Nanobody substitutions against an HPt domain-containing protein

The target, an HPt domain-containing protein from Pseudomonadota: MARGEETNPVHSGGIEPALAFALADGMVELTRMLSDLAFDLASDPATLRRHMHGLQAVDRITQAQLAMAEVLRSADSSEARLAAITLDGLAQDLATKLHGYRNVPVSDQN

The starting binder, a nanobody of 124 residues: QVQLQESGGGLVQTGGSLRLSCKASGRTFSTFLTAWSRQAPGKQREFVASILVSFGVTYYSGSVKGRFTVSRDNAKETVYLQMNDLKPEDSAVYYCAALSSGSVIEDIDEYDYWGRGTQVTVSS

Predicted starting complex, target first:
Amino acid sequence: MARGEETNPVHSGGIEPALAFALADGMVELTRMLSDLAFDLASDPATLRRHMHGLQAVDRITQAQLAMAEVLRSADSSEARLAAITLDGLAQDLATKLHGYRNVPVSDQN
Amino acid sequence: QVQLQESGGGLVQTGGSLRLSCKASGRTFSTFLTAWSRQAPGKQREFVASILVSFGVTYYSGSVKGRFTVSRDNAKETVYLQMNDLKPEDSAVYYCAALSSGSVIEDIDEYDYWGRGTQVTVSS
């Protein structure tokens, strides 16, 4: 559908910076909601013990969401953005996905 | 890998106060709980206090509850232990430890990462 001279500037130029910041803000708000839930549940030691693995998953989700929000806010190159991620599992996963998408011609991605 | 470094230990009189710091660094999902433990000569290590790093929920052993406060500063990646009304029985090497997955809060033997420790000595 989209093409080179057809390259819709928005489509071929990537995400609009204003939208990226709005998405980052949305991710931070979701993180805050999850953190409030986790705080309430973990305040009861019996609940924490019973649901330790689930609360650890929420912790990983919230940290990953904050890291991705920072990537969306960054003006740096894709490589510099990923290098700044301190969550090694997330950094590796995103790097793998980025590499995978870069190996698919743009015309085929439409 | 999480790396932990304690500071703030020293000599203090009975009834005094100290604040310990535990600086965490590293790239990992592994820091779920950060805990303080202590070990006095000839005794086993014992749990002191812990905090869920992302959520700020705190837990205390009975022996320190009401006197010690654990807190954190996310910007500095640091967890603190404020120790008030110190007693000679609080004298020990204090260790910072981090738990990444699947353990009981008070089972310090199952924590994944440990600092080198900082000595606290409370004189009579």

The site was mostly helical, running from target S35 to Q63, with an outlying patch at T86 to D88. It mixed hydrophobic residues such as F39, L48, M52 and L55 with polar ones such as R49, Q56 and D59. The nanobody met it with all three CDRs, and its residues are numbered sequentially here, without an antibody scheme.

All structures and binding outcomes below were predicted by computation, and none was measured in an experiment. Each variant was built on the best design so far, called the incumbent, and compared with it. Substitutions always refer to the binder.

1. V57R changed a CDR2 valine that lay against target F39 and A42. The calculation favored the variant, and it became the incumbent. Arginine kept those contacts, extended to target S43 and hydrogen bonded to the backbone of F39. Elsewhere, binder L52, S54 and Y59 gained contacts with target L48, Q63 and P45, respectively. Arginine probably suited the spot because its long stem can cover a hydrophobic surface while its tip reaches a backbone carbonyl.

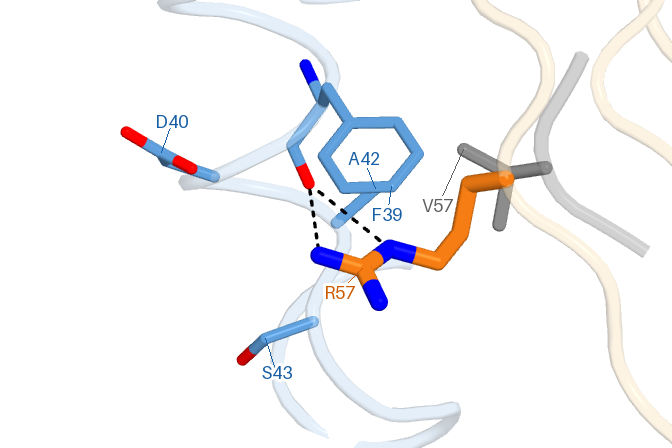
V57R beside target F39, D40, A42 and S43, with the old side chain in gray, the new one in orange and target residues in blue. These views use one predicted model apiece and draw its polar contacts as dashes; the description keeps to bonds found in a majority of the models.

2. S103L replaced a CDR3 serine whose backbone hydrogen bonded to target Q56. This variant was disfavored and set aside. Leucine only grazed target R49 and M52, and the hydrogen bond was gone. Because that bond came from the backbone, its loss suggests that the larger side chain shifted the loop.

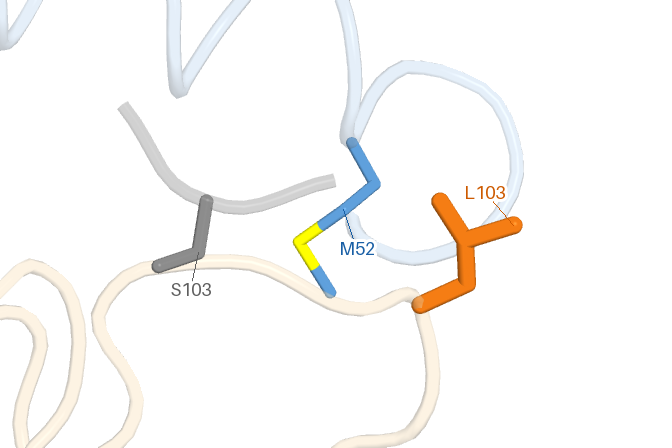
S103L near target M52, with the old binder superimposed on the new pose.

3. F55L altered the CDR2 phenylalanine that rested on target S35, A38, V58 and D59. The calculation strongly disfavored it, and the binder could no longer be placed reliably. Leucine is also hydrophobic, so the broad, flat shape of the ring probably mattered here. R57 remained the only substitution carried forward.

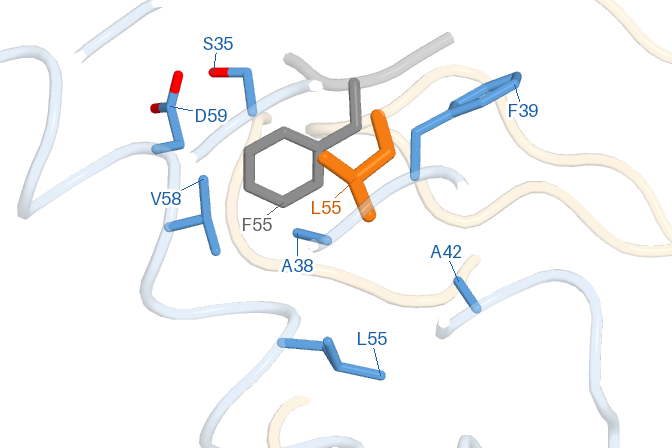
F55L among target S35, A38, F39, A42, L55, V58 and D59.

4. R57G removed the side chain that covered target F39, A42 and S43 and bonded to the F39 backbone. The variant was strongly disfavored, with no dependable model of the complex, and arginine stayed. Glycine lacks even the packing that the original valine supplied, and it may also have loosened CDR2.

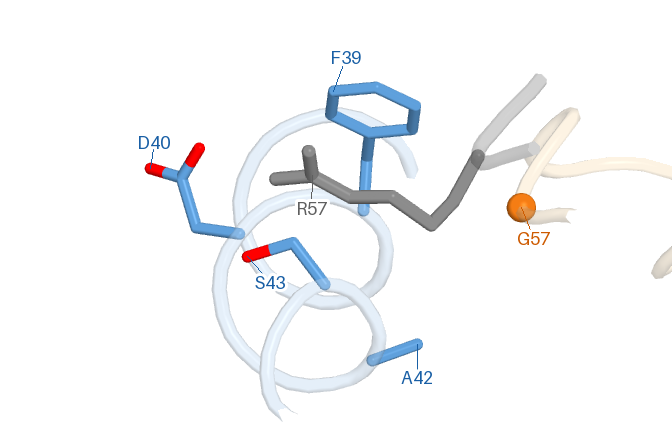
R57G beside target F39, D40, A42 and S43.

5. S103I returned to the serine with the backbone bond to target Q56. It was disfavored by the calculation and dropped. Isoleucine brushed target M52 and H53 without retaining the bond. As with leucine, a bulky hydrophobic group seemed to find too little surface to bury itself against.

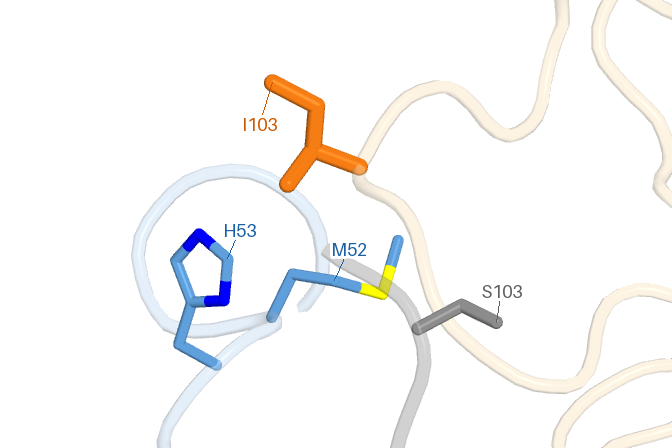
S103I near target M52 and H53, with the old binder superimposed on the new pose.

6. F32L changed the CDR1 phenylalanine that sat against target M52, L55, Q56 and D59. The calculation strongly disfavored the change and produced no trustworthy binding geometry, so F32 was kept. The ring had spanned neighboring turns of a target helix, a stretch that leucine was probably too small to cover.

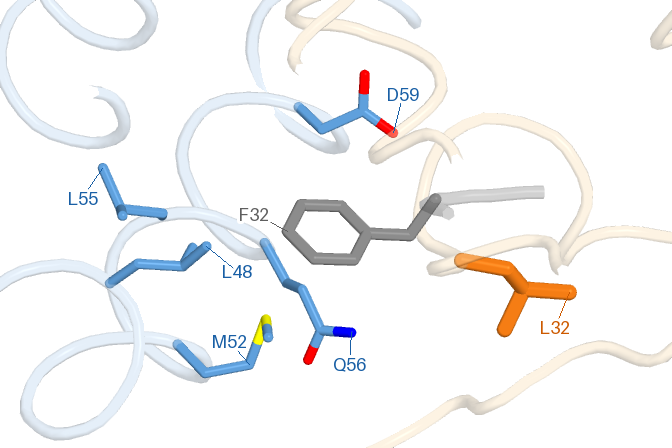
F32L among target L48, M52, L55, Q56 and D59.

7. S103N put asparagine in place of the serine whose backbone bonded to target Q56. The calculation was essentially indifferent, and the incumbent stood. Asparagine made only glancing contact with target R49 and M52, and it too lacked the bond. Losing that bond therefore could not by itself explain the leucine and isoleucine results. The position may simply accommodate polar side chains more readily than hydrophobic ones.

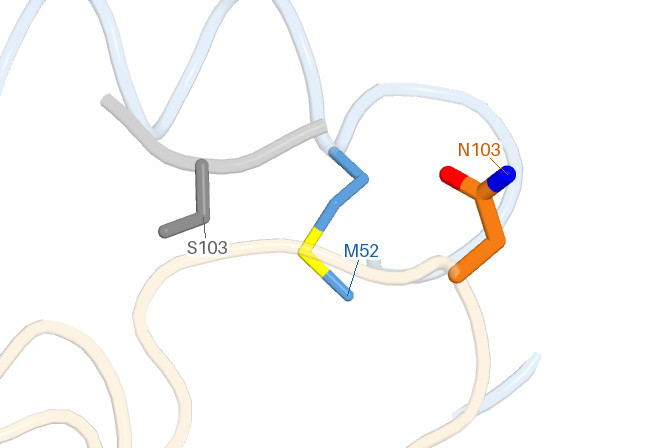
S103N near target M52, with the old binder superimposed on the new pose.

8. Y59T shortened a CDR2 tyrosine that hydrogen bonded to the backbone of target A42 and leaned on D44, P45 and L48. Strongly disfavored, the variant yielded no reliable complex and was discarded. Threonine has a hydroxyl too, but it probably could neither reach the same backbone nor replace the ring's packing.

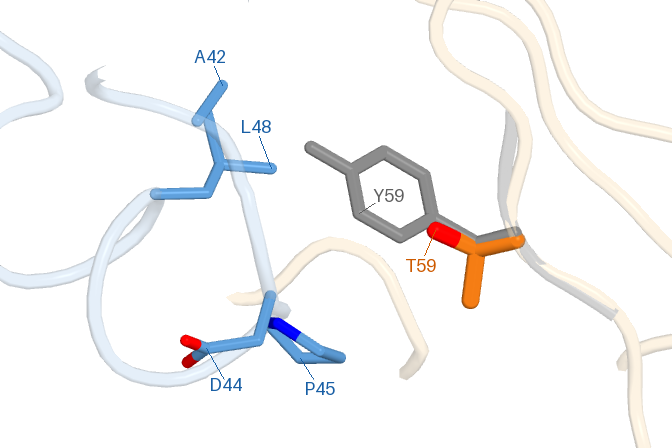
Y59T near target A42, D44, P45 and L48, with the variant superimposed on the earlier design's pose.

9. F32Q placed a polar amide where the CDR1 ring met target M52, L55, Q56 and D59. It was strongly disfavored by the calculation, which left the binder's placement uncertain, and F32 again stayed. Glutamine might in principle pair with Q56 or D59, but aromatic coverage of M52 and L55 appeared to matter more.

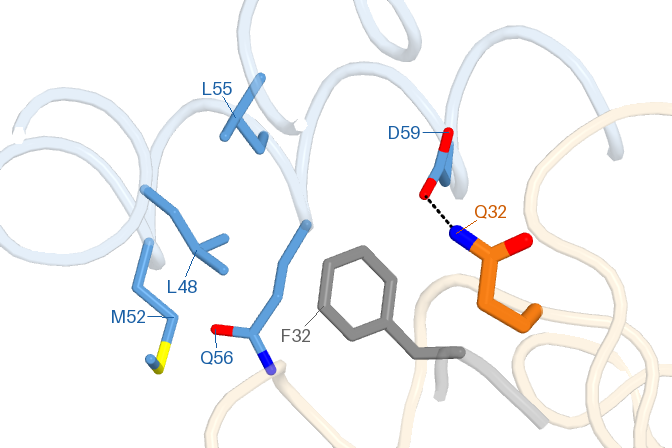
F32Q among target L48, M52, L55, Q56 and D59.

10. L99I exchanged a CDR3 leucine, in only marginal contact with target Q56, for its isomer. The calculation favored this variant, making V57R+L99I the incumbent. Isoleucine lightly touched target M52 as well as Q56, which hardly explains the gain. Its branch near the backbone may have helped settle the base of CDR3.

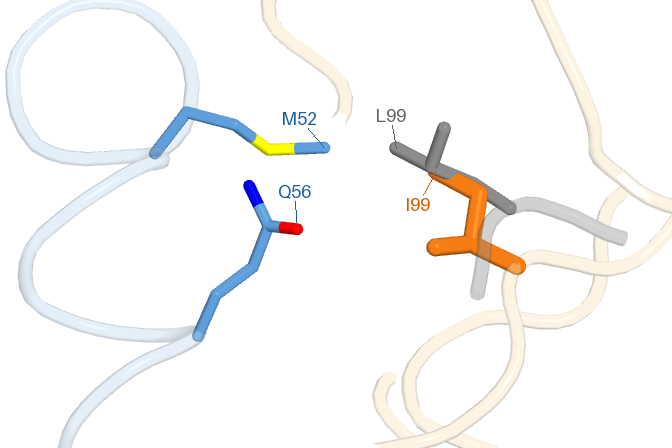
L99I near target M52 and Q56.

11. R57W introduced tryptophan where arginine lay along target F39, A42 and S43 and bonded to the F39 backbone. The variant was strongly disfavored and not retained, and no convincing bound arrangement emerged. Since valine had been workable, hydrophobicity alone was unlikely to be the problem. The wide, rigid ring may not have fitted where a compact or flexible side chain could.

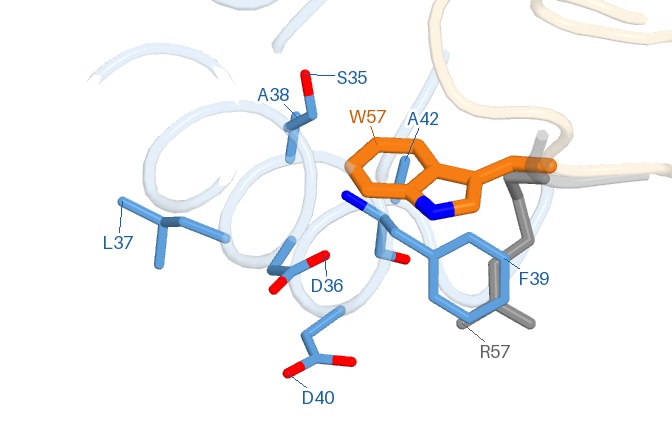
R57W near target S35 to D40 and A42, with the variant superimposed on the earlier design's pose.

12. V104N altered a CDR3 valine that scarcely reached target Q56. The calculation disfavored it, leaving the incumbent in place. Asparagine just grazed target R49. Binder G102 gained a backbone hydrogen bond to target Q56 and binder E106 a salt bridge to R49, while binder S101 lost its hydrogen bond to target D59. The valine may have helped shape the loop, and the new polar contacts did not amount to a net gain.

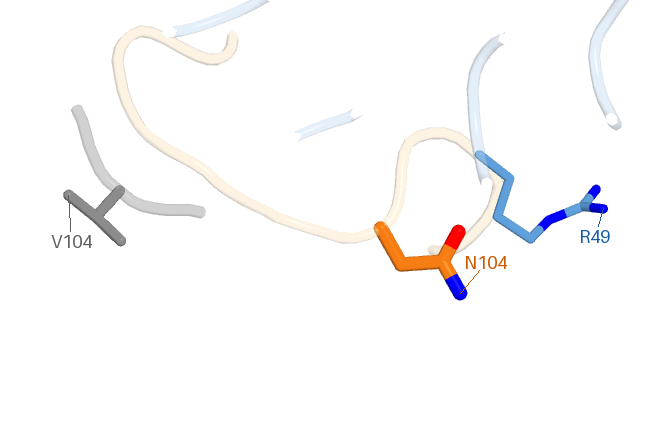
V104N near target R49, with the old binder superimposed on the new pose.

13. S54L replaced a CDR2 serine that hydrogen bonded to target D59 and Q63. The variant was neither favored nor disfavored to any clear degree, so serine stayed. Leucine gave up the hydrogen bonds and lay against target D59 and T62. Packing apparently made up for the lost polar contacts, suggesting room for a larger side chain.

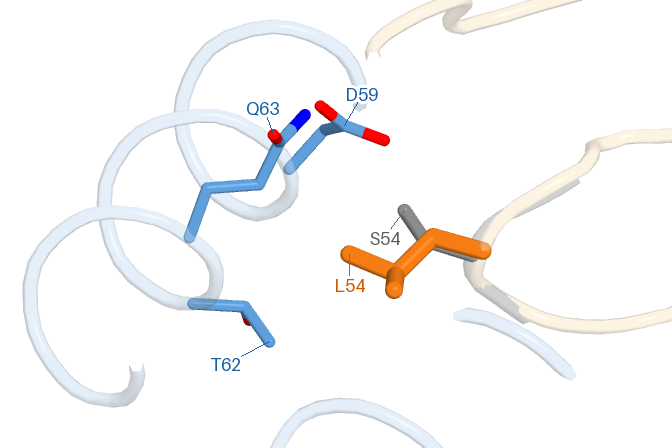
S54L beside target D59, T62 and Q63.

14. F55Y+Y59S changed two CDR2 aromatics together. F55 had covered target S35, A38, V58 and D59, while Y59 had bonded to the target's A42 backbone and contacted D44, P45 and L48. The pair was strongly disfavored and dropped, with no credible placement on the target. Given the Y59T result, losing the ring at 59 may have been enough. F55Y was not tested alone, so its effect remained unknown.

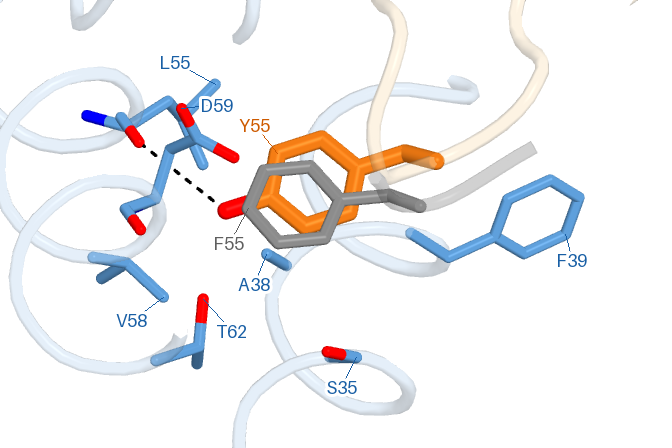
F55Y among target S35, A38, F39, L55, V58, D59 and T62.

15. G102N+I108E altered two CDR3 residues that lay at the fringes of target R60 and R49, respectively. The calculation showed no real preference, and neither substitution was kept. N102 stayed peripheral, while E108 lay against target R49 and formed a salt bridge with it. Binder F32 picked up target L48, and the backbones of binder S100 and S101 bonded to target Q56 and R60, but binder S30 lost contact with target Q63. An exposed salt bridge may repay little more than the cost of stripping water from its charges, although the two substitutions could also have offset each other.

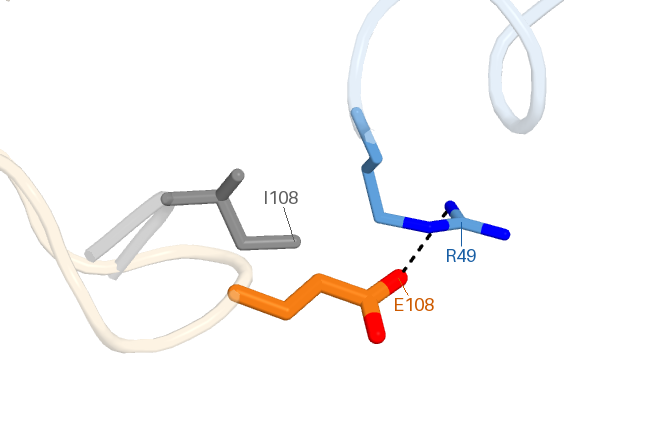
I108E beside target R49.

16. F32Q was tried again, now with I99 present, replacing the ring that contacted target M52, L55, Q56 and D59. Once more the calculation strongly disfavored it and could not settle on a reliable complex. The change in CDR3 had apparently not relieved the need for phenylalanine, which was retained.

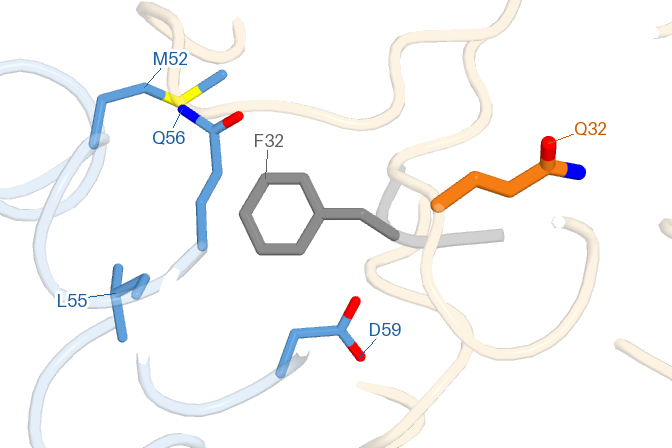
F32Q near target M52, L55, Q56 and D59, with the variant superimposed on the earlier design's pose.

17. S54R+S101N replaced two serines that hydrogen bonded to target D59, one in CDR2 that also bonded to target Q63 and one in CDR3. This pair was favored by the calculation and became the incumbent. R54 formed a salt bridge with target D59 and lay against Q63. N101 kept the bond to D59, packed against D59 and R60, and bonded to R60 through its own backbone. Binder F32, S100 and I108 gained contacts with target L48, Q56 and P45, respectively, while binder S30 lost target Q63. Surrounding the aspartate with a positive charge and an amide plausibly helped, but neither substitution can be credited alone.

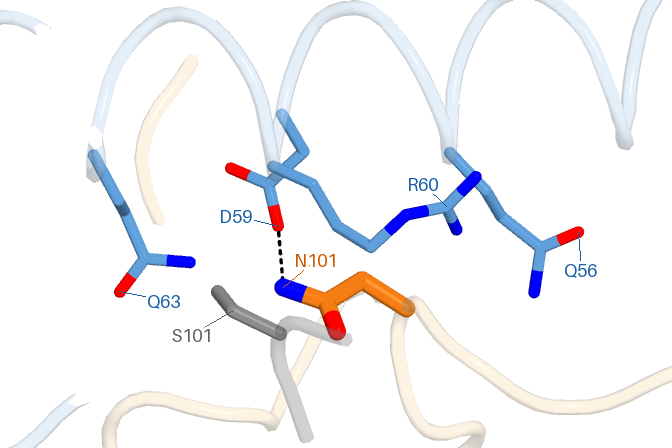
S101N beside target Q56, D59, R60 and Q63.

The best design overall carried S54R+V57R+L99I+S101N: QVQLQESGGGLVQTGGSLRLSCKASGRTFSTFLTAWSRQAPGKQREFVASILVRFGRTYYSGSVKGRFTVSRDNAKETVYLQMNDLKPEDSAVYYCAAISNGSVIEDIDEYDYWGRGTQVTVSS

The calculation strongly favored it over the starting nanobody, although confidence in its predicted interface was only moderate.

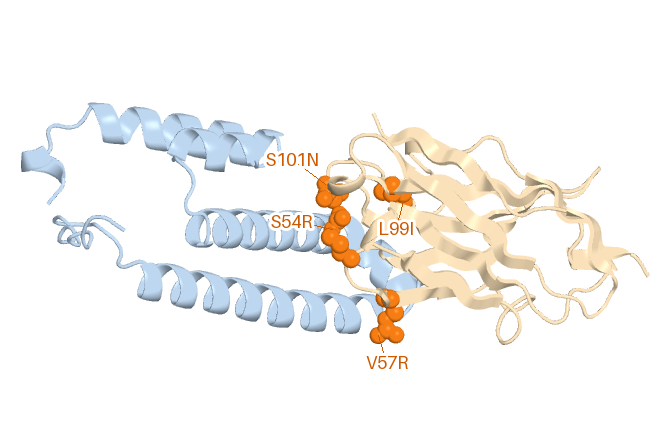
The final complex, with the target in pale blue, the binder in pale orange and side chains that differ from the start as orange spheres.

For this target, the predictions favored keeping a set of aromatic anchors. These were binder F32 against target L48, M52, L55, Q56 and D59, binder F55 against target S35, A38, V58 and D59, and binder Y59 between the target's A42 backbone and L48. Every smaller replacement tried at these positions was strongly disfavored, whether hydrophobic or polar.

Around the anchors, the predictions favored arginine at binder position 57, long and flexible enough to cover target F39 to S43 and bond to the backbone. They also favored R54 and N101 as a pair around target D59, and isoleucine over leucine at 99, near target M52. In the final model, binder D107 and D109 formed salt bridges with target R49, and binder R27 with target D88, though substitutions never tested these residues.

The calculation argued against glycine or tryptophan at 57, bulky hydrophobic residues at 103 and asparagine at 104. Extra polar contacts did not guarantee better predicted binding. The favored designs added them while preserving the aromatic packing.